# Side-chain swaps in a minibinder for ROS kinase

The target was proto-oncogene tyrosine-protein kinase ROS.

Target sequence: MDQSIRWAAPELLEGREAPTDKGDIYSLGMTILEVLTGSQPYAGIDALTALENIISGKLPERPEKYLPSGSKPADLLWSLLNDCWAYDPQQRPAAAKVQDKLGSLVAKFTQEFSAGV

Starting binder sequence: LLSKKRLKKLKKAKKKLGLSDDLFDIIVDLLEGFQVEFIDGGKEESKKEWLKADKKRKKRRKKRRKKRKKKQ

The two are predicted to dock like this:
């Protein structure tokens, strides 16, 4: 069994499509989640259940320790990750849009951290 | 800042997904920002270190864009 299942878009796992840029956007979102939390997507869930979740469109739980609800930058990142994980590949943002949104979040940290004089 | 383990994972993903240097740098800045804010408790020394790293990455992006124009 390929260890990359948890990062793969549903259309790839079902064999409906060859790898595409939109499938890569889905995988990027899972990578960001992994690096942020230090754990694979669907941590604590066995491989078969994780596969079922991906195929049915059930997304990972929001990691509240790392992305606390009510924090504007955390809410915005979580919203972007959910966009990257849209079940329909055409609903996922292009790489340039992802870059723009992430850049705006970085700018918010720059503004916040500079203001903490 | 990101641990060496987490940075290594992100570099591996950069190769697998073909991420541009610009997008990669932005992702590192973002994840380090979340660590400073929510894991390190927003300590002033961590914020200063993050601001310094952010400036370095922005300068690298600007230099890369100039290099691409020259080579074309």
């Amino acid at each position: 069994m390929d260890q990359s299942i948890r990062w793969a878009a549903p259309e790839l796992l079902e064999g409906r499509e060859a790898p595409t840029d939109k499938g890569d956007i889905y995988s990027l979102g899972m990578t960001i989640l992994e690096v942020l939390t230090g754990s694979q997507p669907y941590a604590g869930i066995d491989a078969l259940t994780a596969l079922e979740n991906i195929i049915s469109g059930k997304l990972p739980e929001r990691p509240e320790k790392y992305l606390p609800s009510g924090s504007k930058p955390a809410d915005l990142l979580w919203s972007l990750l959910n966009d990257c994980w849209a079940y329909d590949p055409q609903q996922r943002p292009a790489a340039a849009k992802v870059q723009d949104k992430l850049g705006s979040l970085v700018a918010k940290f720059t503004q916040e951290f500079s203001a903490g004089v | 800042l990101l641990s060496k383990k987490r940075l290594k994972k992100l570099k591996k993903a950069k190769k697998k997904l073909g991420l541009s240097d610009d997008l990669f740098d932005i992702i590192v800045d973002l994840l380090e920002g979340f660590q400073v804010e929510f894991i390190d408790g927003g300590k002033e020394e961590s914020k200063k270190e993050w601001l310094k790293a952010d400036k370095k990455r922005k300068k690298r992006r600007k230099k890369r864009r100039k290099k691409r124009k020259k080579k074309q």

Every structure and binding outcome here came from computation rather than measurement.

## The central hydrophobic surface and its flanks

The first mutant combined R6I, I27L and L51Q. Binder R6 had touched target V35, I27 target L102, and L51 target T110 and F113. Following these swaps, the target was predicted to be bound worse than by the starting design. I6 kept its partner, L27 shifted to target I32, and Q51 traded T110 for a hydrogen bond to the F113 backbone. No single swap could be blamed.

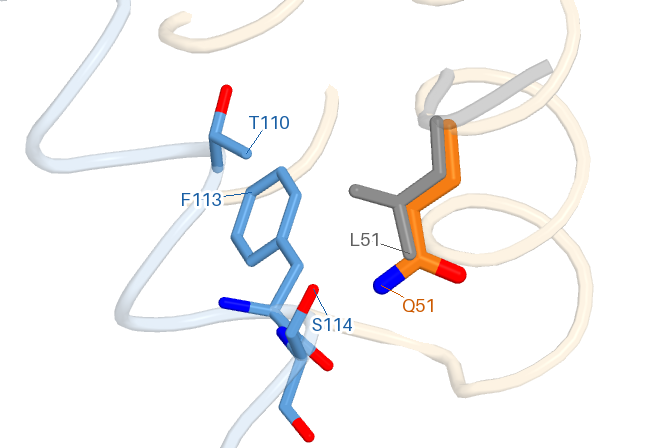
L51Q beside target T110, F113 and S114, with the old side chain gray, the new one orange and target residues blue. In every panel, a dashed line is a polar contact in that particular model; the text counts only contacts that most of the models share.

L17I and F34G changed a leucine lying against target D24, S27 and L28, and a ring nestled among target L36, L67, P73, A74, L77 and F109. The pair greatly reduced predicted binding relative to the start. I17 lost L28, and G34 only grazed F109. Emptying that hydrophobic pocket probably contributed.

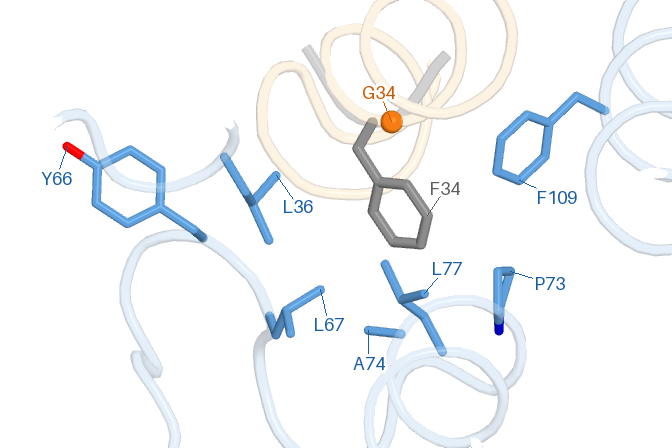
F34G among target L36, L67, P73, L77 and F109.

L51Q returned alongside L19W and R65N; binder L19 had rested on target L28, and R65 had brushed target Q99. This mutant was predicted to stick about as well as the start, which was retained. W19 kept L28, Q51 again hydrogen-bonded to target F113, and N65 had no steady partner. Apparently the combination was tolerated.

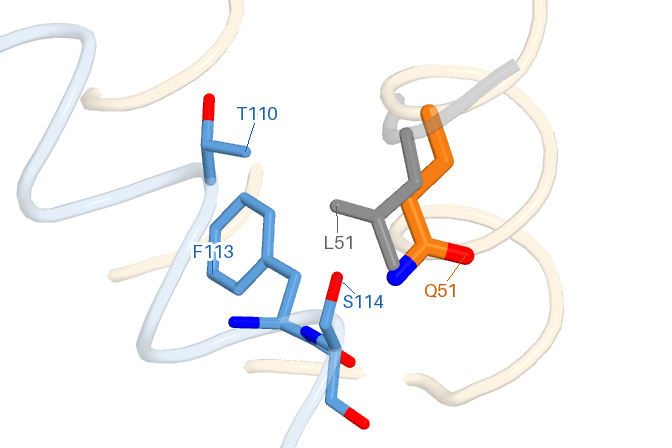
L51Q near target T110, F113 and S114.

Next came R6K, beside target V35, and L30V, where leucine had touched target L77, L102, L105 and V106. Predicted affinity exceeded that of the start, making this the best design so far. K6 hydrogen-bonded to the V35 backbone, V30 retained L102 and L105, and binder I27 reached target L28. The smaller valine may have let the helix settle better, though neither swap was tested alone.

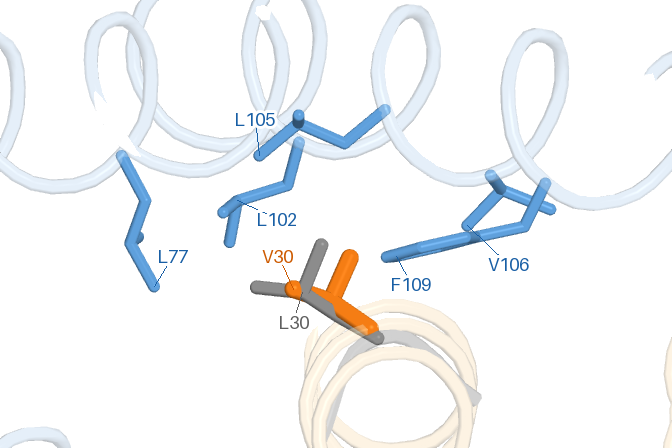
L30V against target L77, L102, L105 and V106.

L19P, S20L and L23N altered the binder's loop and second helix, where L19 had met target L28, L23 had met target Q99, and S20 had skimmed Q99. The computed outcome, against the best design so far, was a large loss. P19 left the target, L20 grazed target A95, and N23 hydrogen-bonded to Q99. Proline may have distorted the loop, as binder I27 also lost L28.

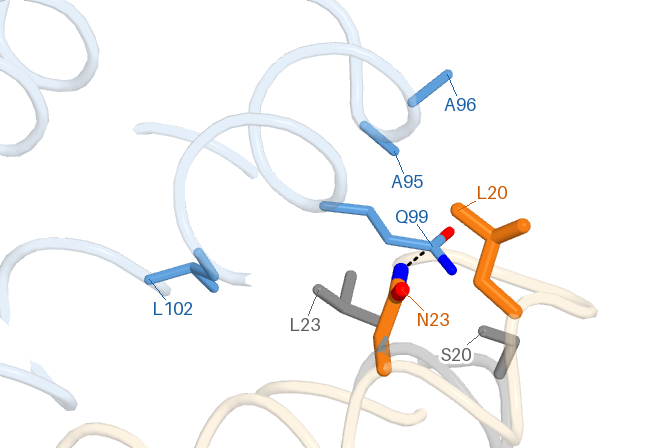
L23N and S20L near target A95, Q99 and L102.

K9Y, L23E and F34W replaced a lysine salt-bridged to target E34, the leucine on target Q99 and the pocket phenylalanine. With these swaps, the complex was expected to be far less stable. Y9 touched E34 without a salt bridge, E23 stayed on Q99, and W34 kept the pocket contacts while hydrogen-bonding to the backbone of target Y66. Lost charge pairing or crowding by the larger ring could have outweighed that bond.

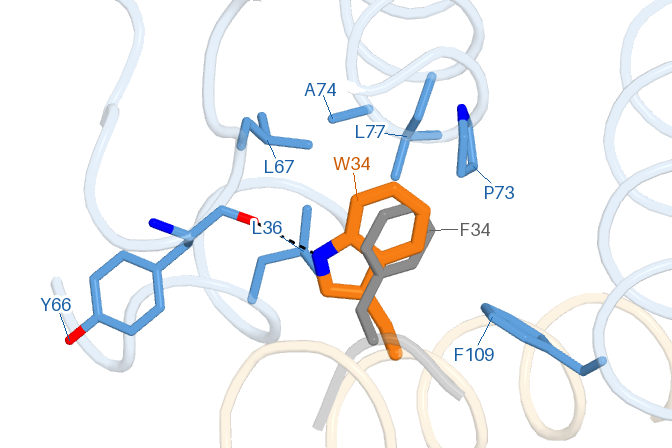
F34W among target L36, Y66, L67, L77 and F109.

The same binder positions, facing E34, Q99 and the pocket, then received K9L, L23V and F34V. The target was predicted to be bound less well than by the best design so far. L9 could form no salt bridge, V23 kept Q99, and V34 reached only target L36, L67 and F109. Valine likely underfilled the pocket.

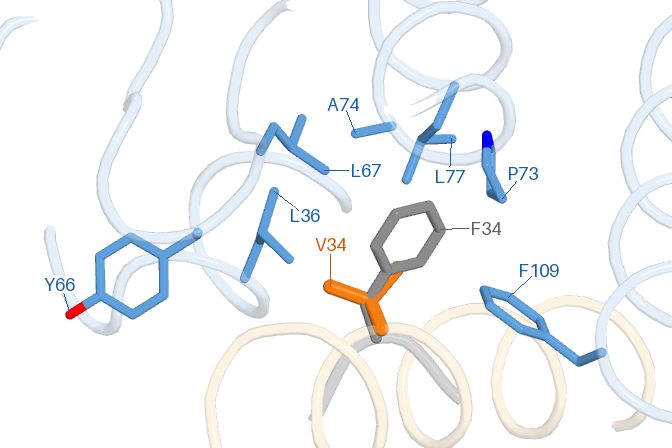
F34V among target L36, L67, P73, L77 and F109.

L2V, L19N and I26F changed residues lying on target V35, on L28, and on Q99 and L102, respectively. Together they sharply reduced modelled binding. V2 scarcely reached V35 and N19 left L28, although F26 spread onto target G103 and V106. A polar loop residue probably suited L28 poorly, and the added ring may have displaced the helix.

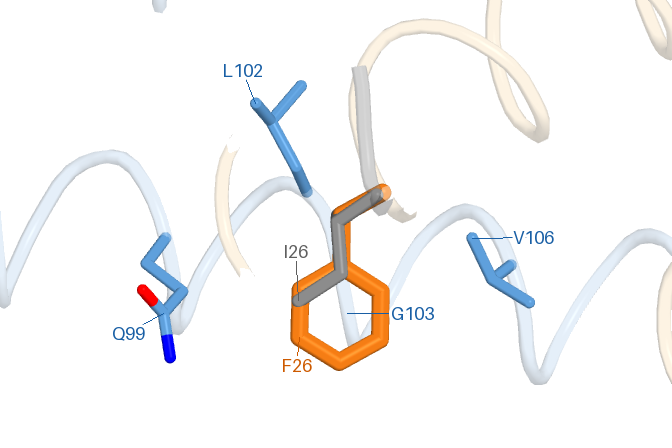
I26F against target Q99, L102, G103 and V106.

## Polar contacts around the rim

L1M changed a binder residue with no lasting target contact, and D54N one hydrogen-bonded to target T110. The binder bearing both was predicted to stick better than the best design so far and replaced it. M1 remained free, and N54 kept the bond. Removing a charge beside a neutral partner can lower the cost of shedding water, but the contacts themselves did not explain the gain.

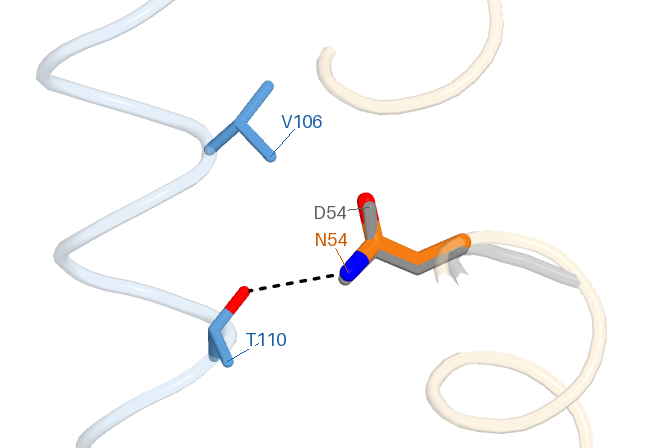
D54N beside target V106 and T110.

I26N, V30L and E37K followed. Binder I26 had touched target Q99 and L102, V30 had touched target L102 and L105, and E37 had sat near the similarly charged target E112. Predicted affinity trailed that of the best design so far. K37 formed a salt bridge with E112, but N26 traded its packing for a hydrogen bond to the Q99 backbone, and the restored L30 missed L102. Poorer hydrophobic fit plausibly outweighed the charge pairing.

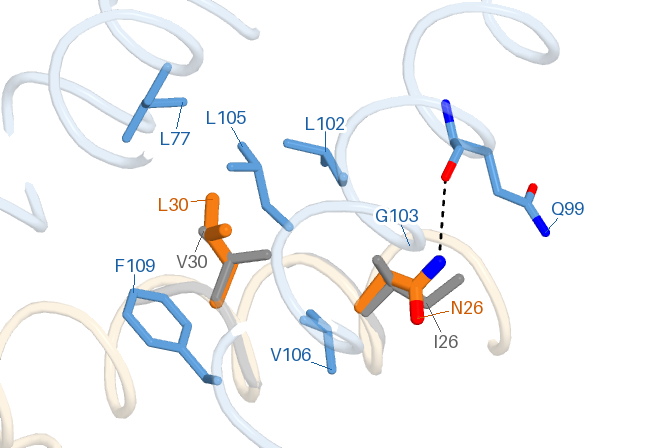
V30L and I26N near target L77, Q99, L102, L105 and V106.

K9R, D29S and K62E changed the salt-bridge partner of target E34, an aspartate on target V106, and a lysine without a steady partner. The predicted outcome was a gain, and all three swaps were carried forward. R9 kept the bridge, S29 stayed on V106, and E62 remained free. Arginine may have paired better, or neutral serine may have suited the nonpolar valine; the contacts could not settle which.

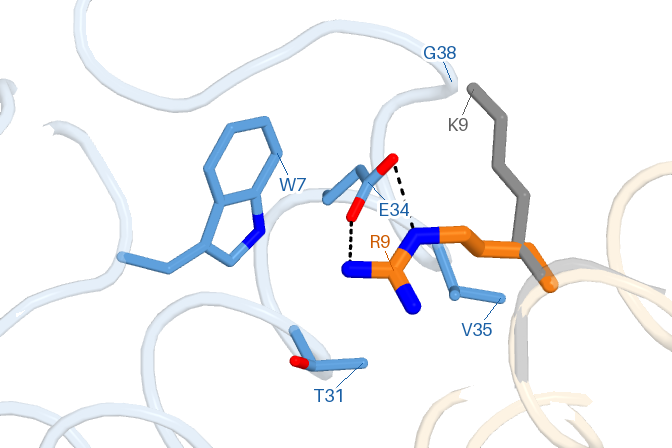
K9R near target W7, T31, E34 and V35.

## The patch around target F113

S29V, K47Y and W50I replaced a serine on target V106, a lysine on target F113, and a tryptophan spanning target V106, F109, T110 and F113. With these swaps, the modelled complex was less stable than with the best design so far. V29 kept V106 and Y47 added F109, but I50 made no steady contact, and binder V36 and E37 lost F113. The patch seemed to need a broader side chain than isoleucine.

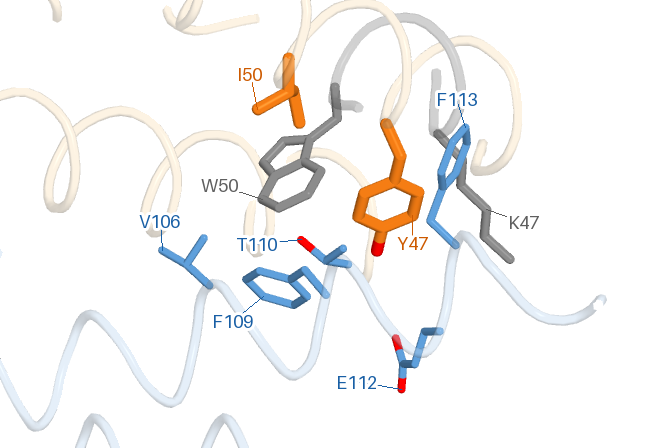
W50I and K47Y near target V106, F109, T110 and F113.

L2V and K47L changed a leucine that by then only brushed target V35, and the lysine on target F113. The target was predicted to be held about as well as before, so neither swap was kept. V2 lost contact, while L47 added target G116 and V117. Extra contacts at the end of the target chain apparently offered little.

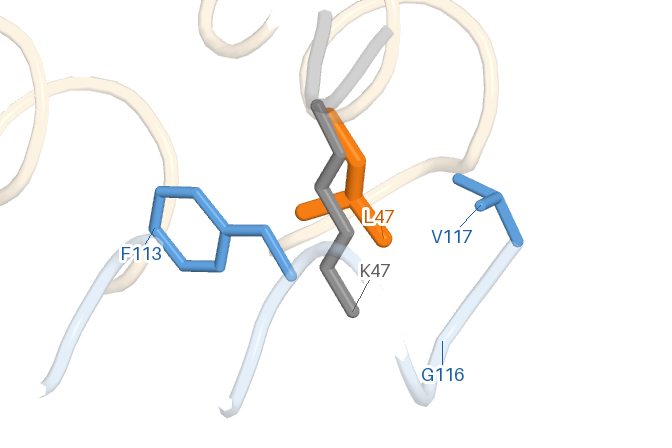
K47L beside target F113, G116 and V117.

L23P and W50Y altered the leucine on target Q99 and the tryptophan across the F113 patch. Their predicted effect was to reduce binding. P23 still touched Q99, while Y50 kept target F109 and F113 but lost V106 and T110. Either the smaller ring or proline's disruption of helical hydrogen bonding could have been responsible.

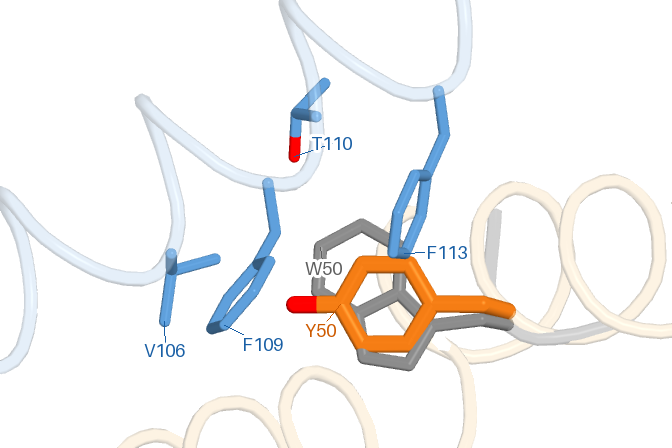
W50Y against target V106, F109, T110 and F113.

## The target helix from L28 to L36

L2F and A13M enlarged binder residues that had grazed target V35 and rested on target T31, respectively. This mutant was expected to stick worse than the best design so far. F2 pressed against V35 and M13 added target L28, but binder L19 lost L28. Methionine may have crowded out an existing contact.

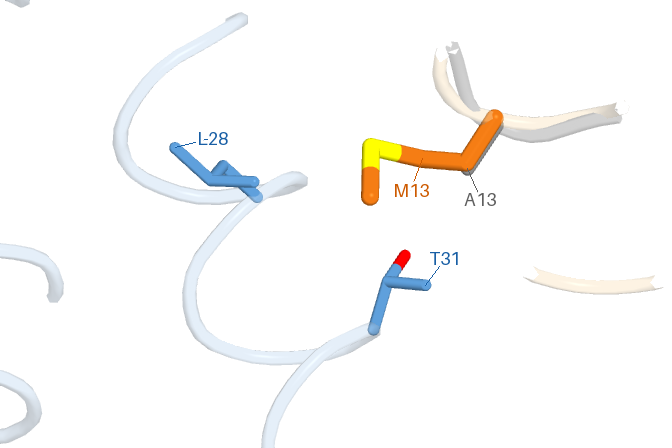
A13M beside target L28 and T31.

R9H and I27W replaced the arginine paired with target E34 and the isoleucine on target L28. Computed affinity fell far below that of the best design so far. H9 made a hydrogen bond in place of the salt bridge, and W27 extended to target T31 and I32. Histidine is mostly uncharged, which likely weakened the pairing, and tryptophan may have been too bulky.

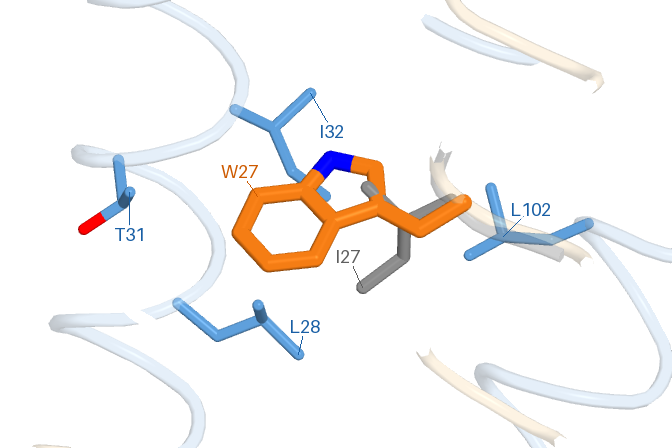
I27W among target L28, T31, I32 and L102.

## The pocket and the target's C-terminal end

L31A, F34K and E44R changed a leucine on target V35 and L36, the pocket phenylalanine, and a glutamate skimming target G116 and V117. The predicted outcome was a large loss. The binder could not be placed reliably, leaving its new contacts unknown. Trimming the leucine while offering a charge to a hydrophobic pocket probably undermined the interface.

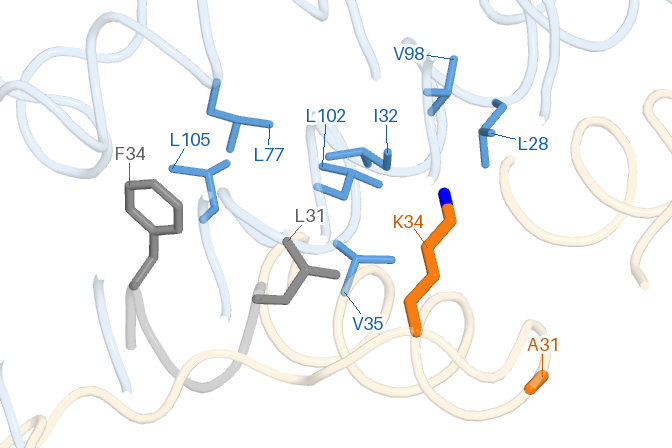
F34K and L31A, laid onto the earlier design's pose, near target I32, V35, L77 and L105.

V36I and K47Y changed two binder residues that had both touched target F113. With these swaps, the complex was expected to be about as stable as before, and the best design so far stood. Both kept F113 and Y47 added target G116, while binder E37 lost F113. These peripheral positions seemed tolerant.

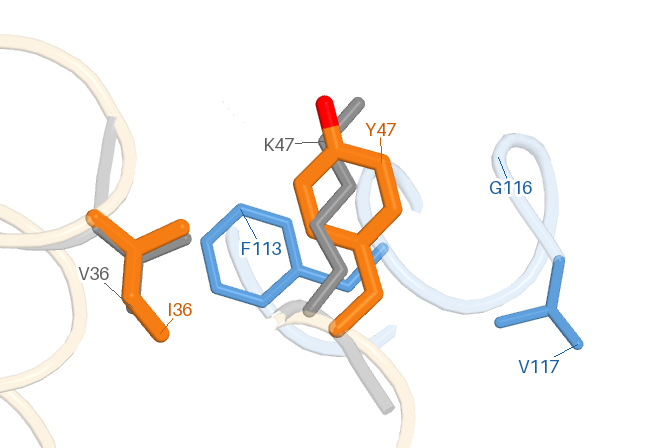
K47Y and V36I beside target F113, G116 and V117.

## The whole interface

The best design overall carried L1M, R6K, K9R, D29S, L30V, D54N and K62E. It was predicted to bind far better than the start, with a confidently modelled interface.

Final sequence: MLSKKKLKRLKKAKKKLGLSDDLFDIIVSVLEGFQVEFIDGGKEESKKEWLKANKKRKKRREKRRKKRKKKQ

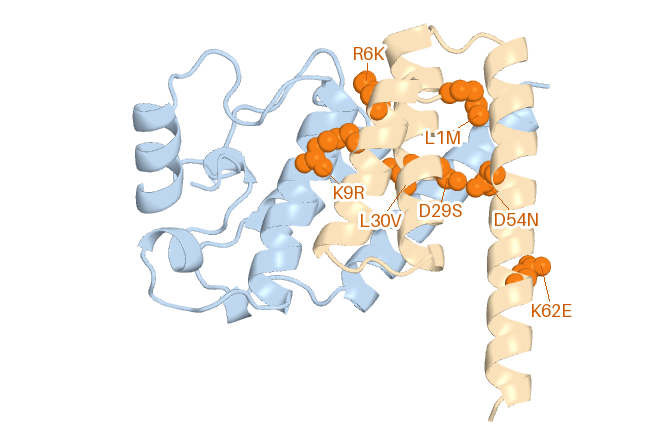
The final complex, with the target pale blue, the binder pale orange and side chains differing from the start as orange spheres.

Because swaps always came in groups, the preferences of single positions remained inferences. The predictions favored keeping two aromatic anchors on the binder: F34 in the pocket around target L36, L67 and L77, and W50 across target V106, F109, T110 and F113. They also favored a hydrophobic residue at binder position 19 against target L28, and aliphatic side chains at 23, 26, 27, 30 and 31, with compact valine at 30.

At the rim, they favored a positive charge at binder position 9 for target E34, lysine at 6 for the backbone of target V35, and neutral polar residues at 29 and 54. They disfavored mutants that resized the anchors, put proline at 19 or 23, or added bulk at 13, 26 or 27. Predicted gains came with modest changes at the interface that preserved the anchors, whereas simply touching more target residues was a poor guide.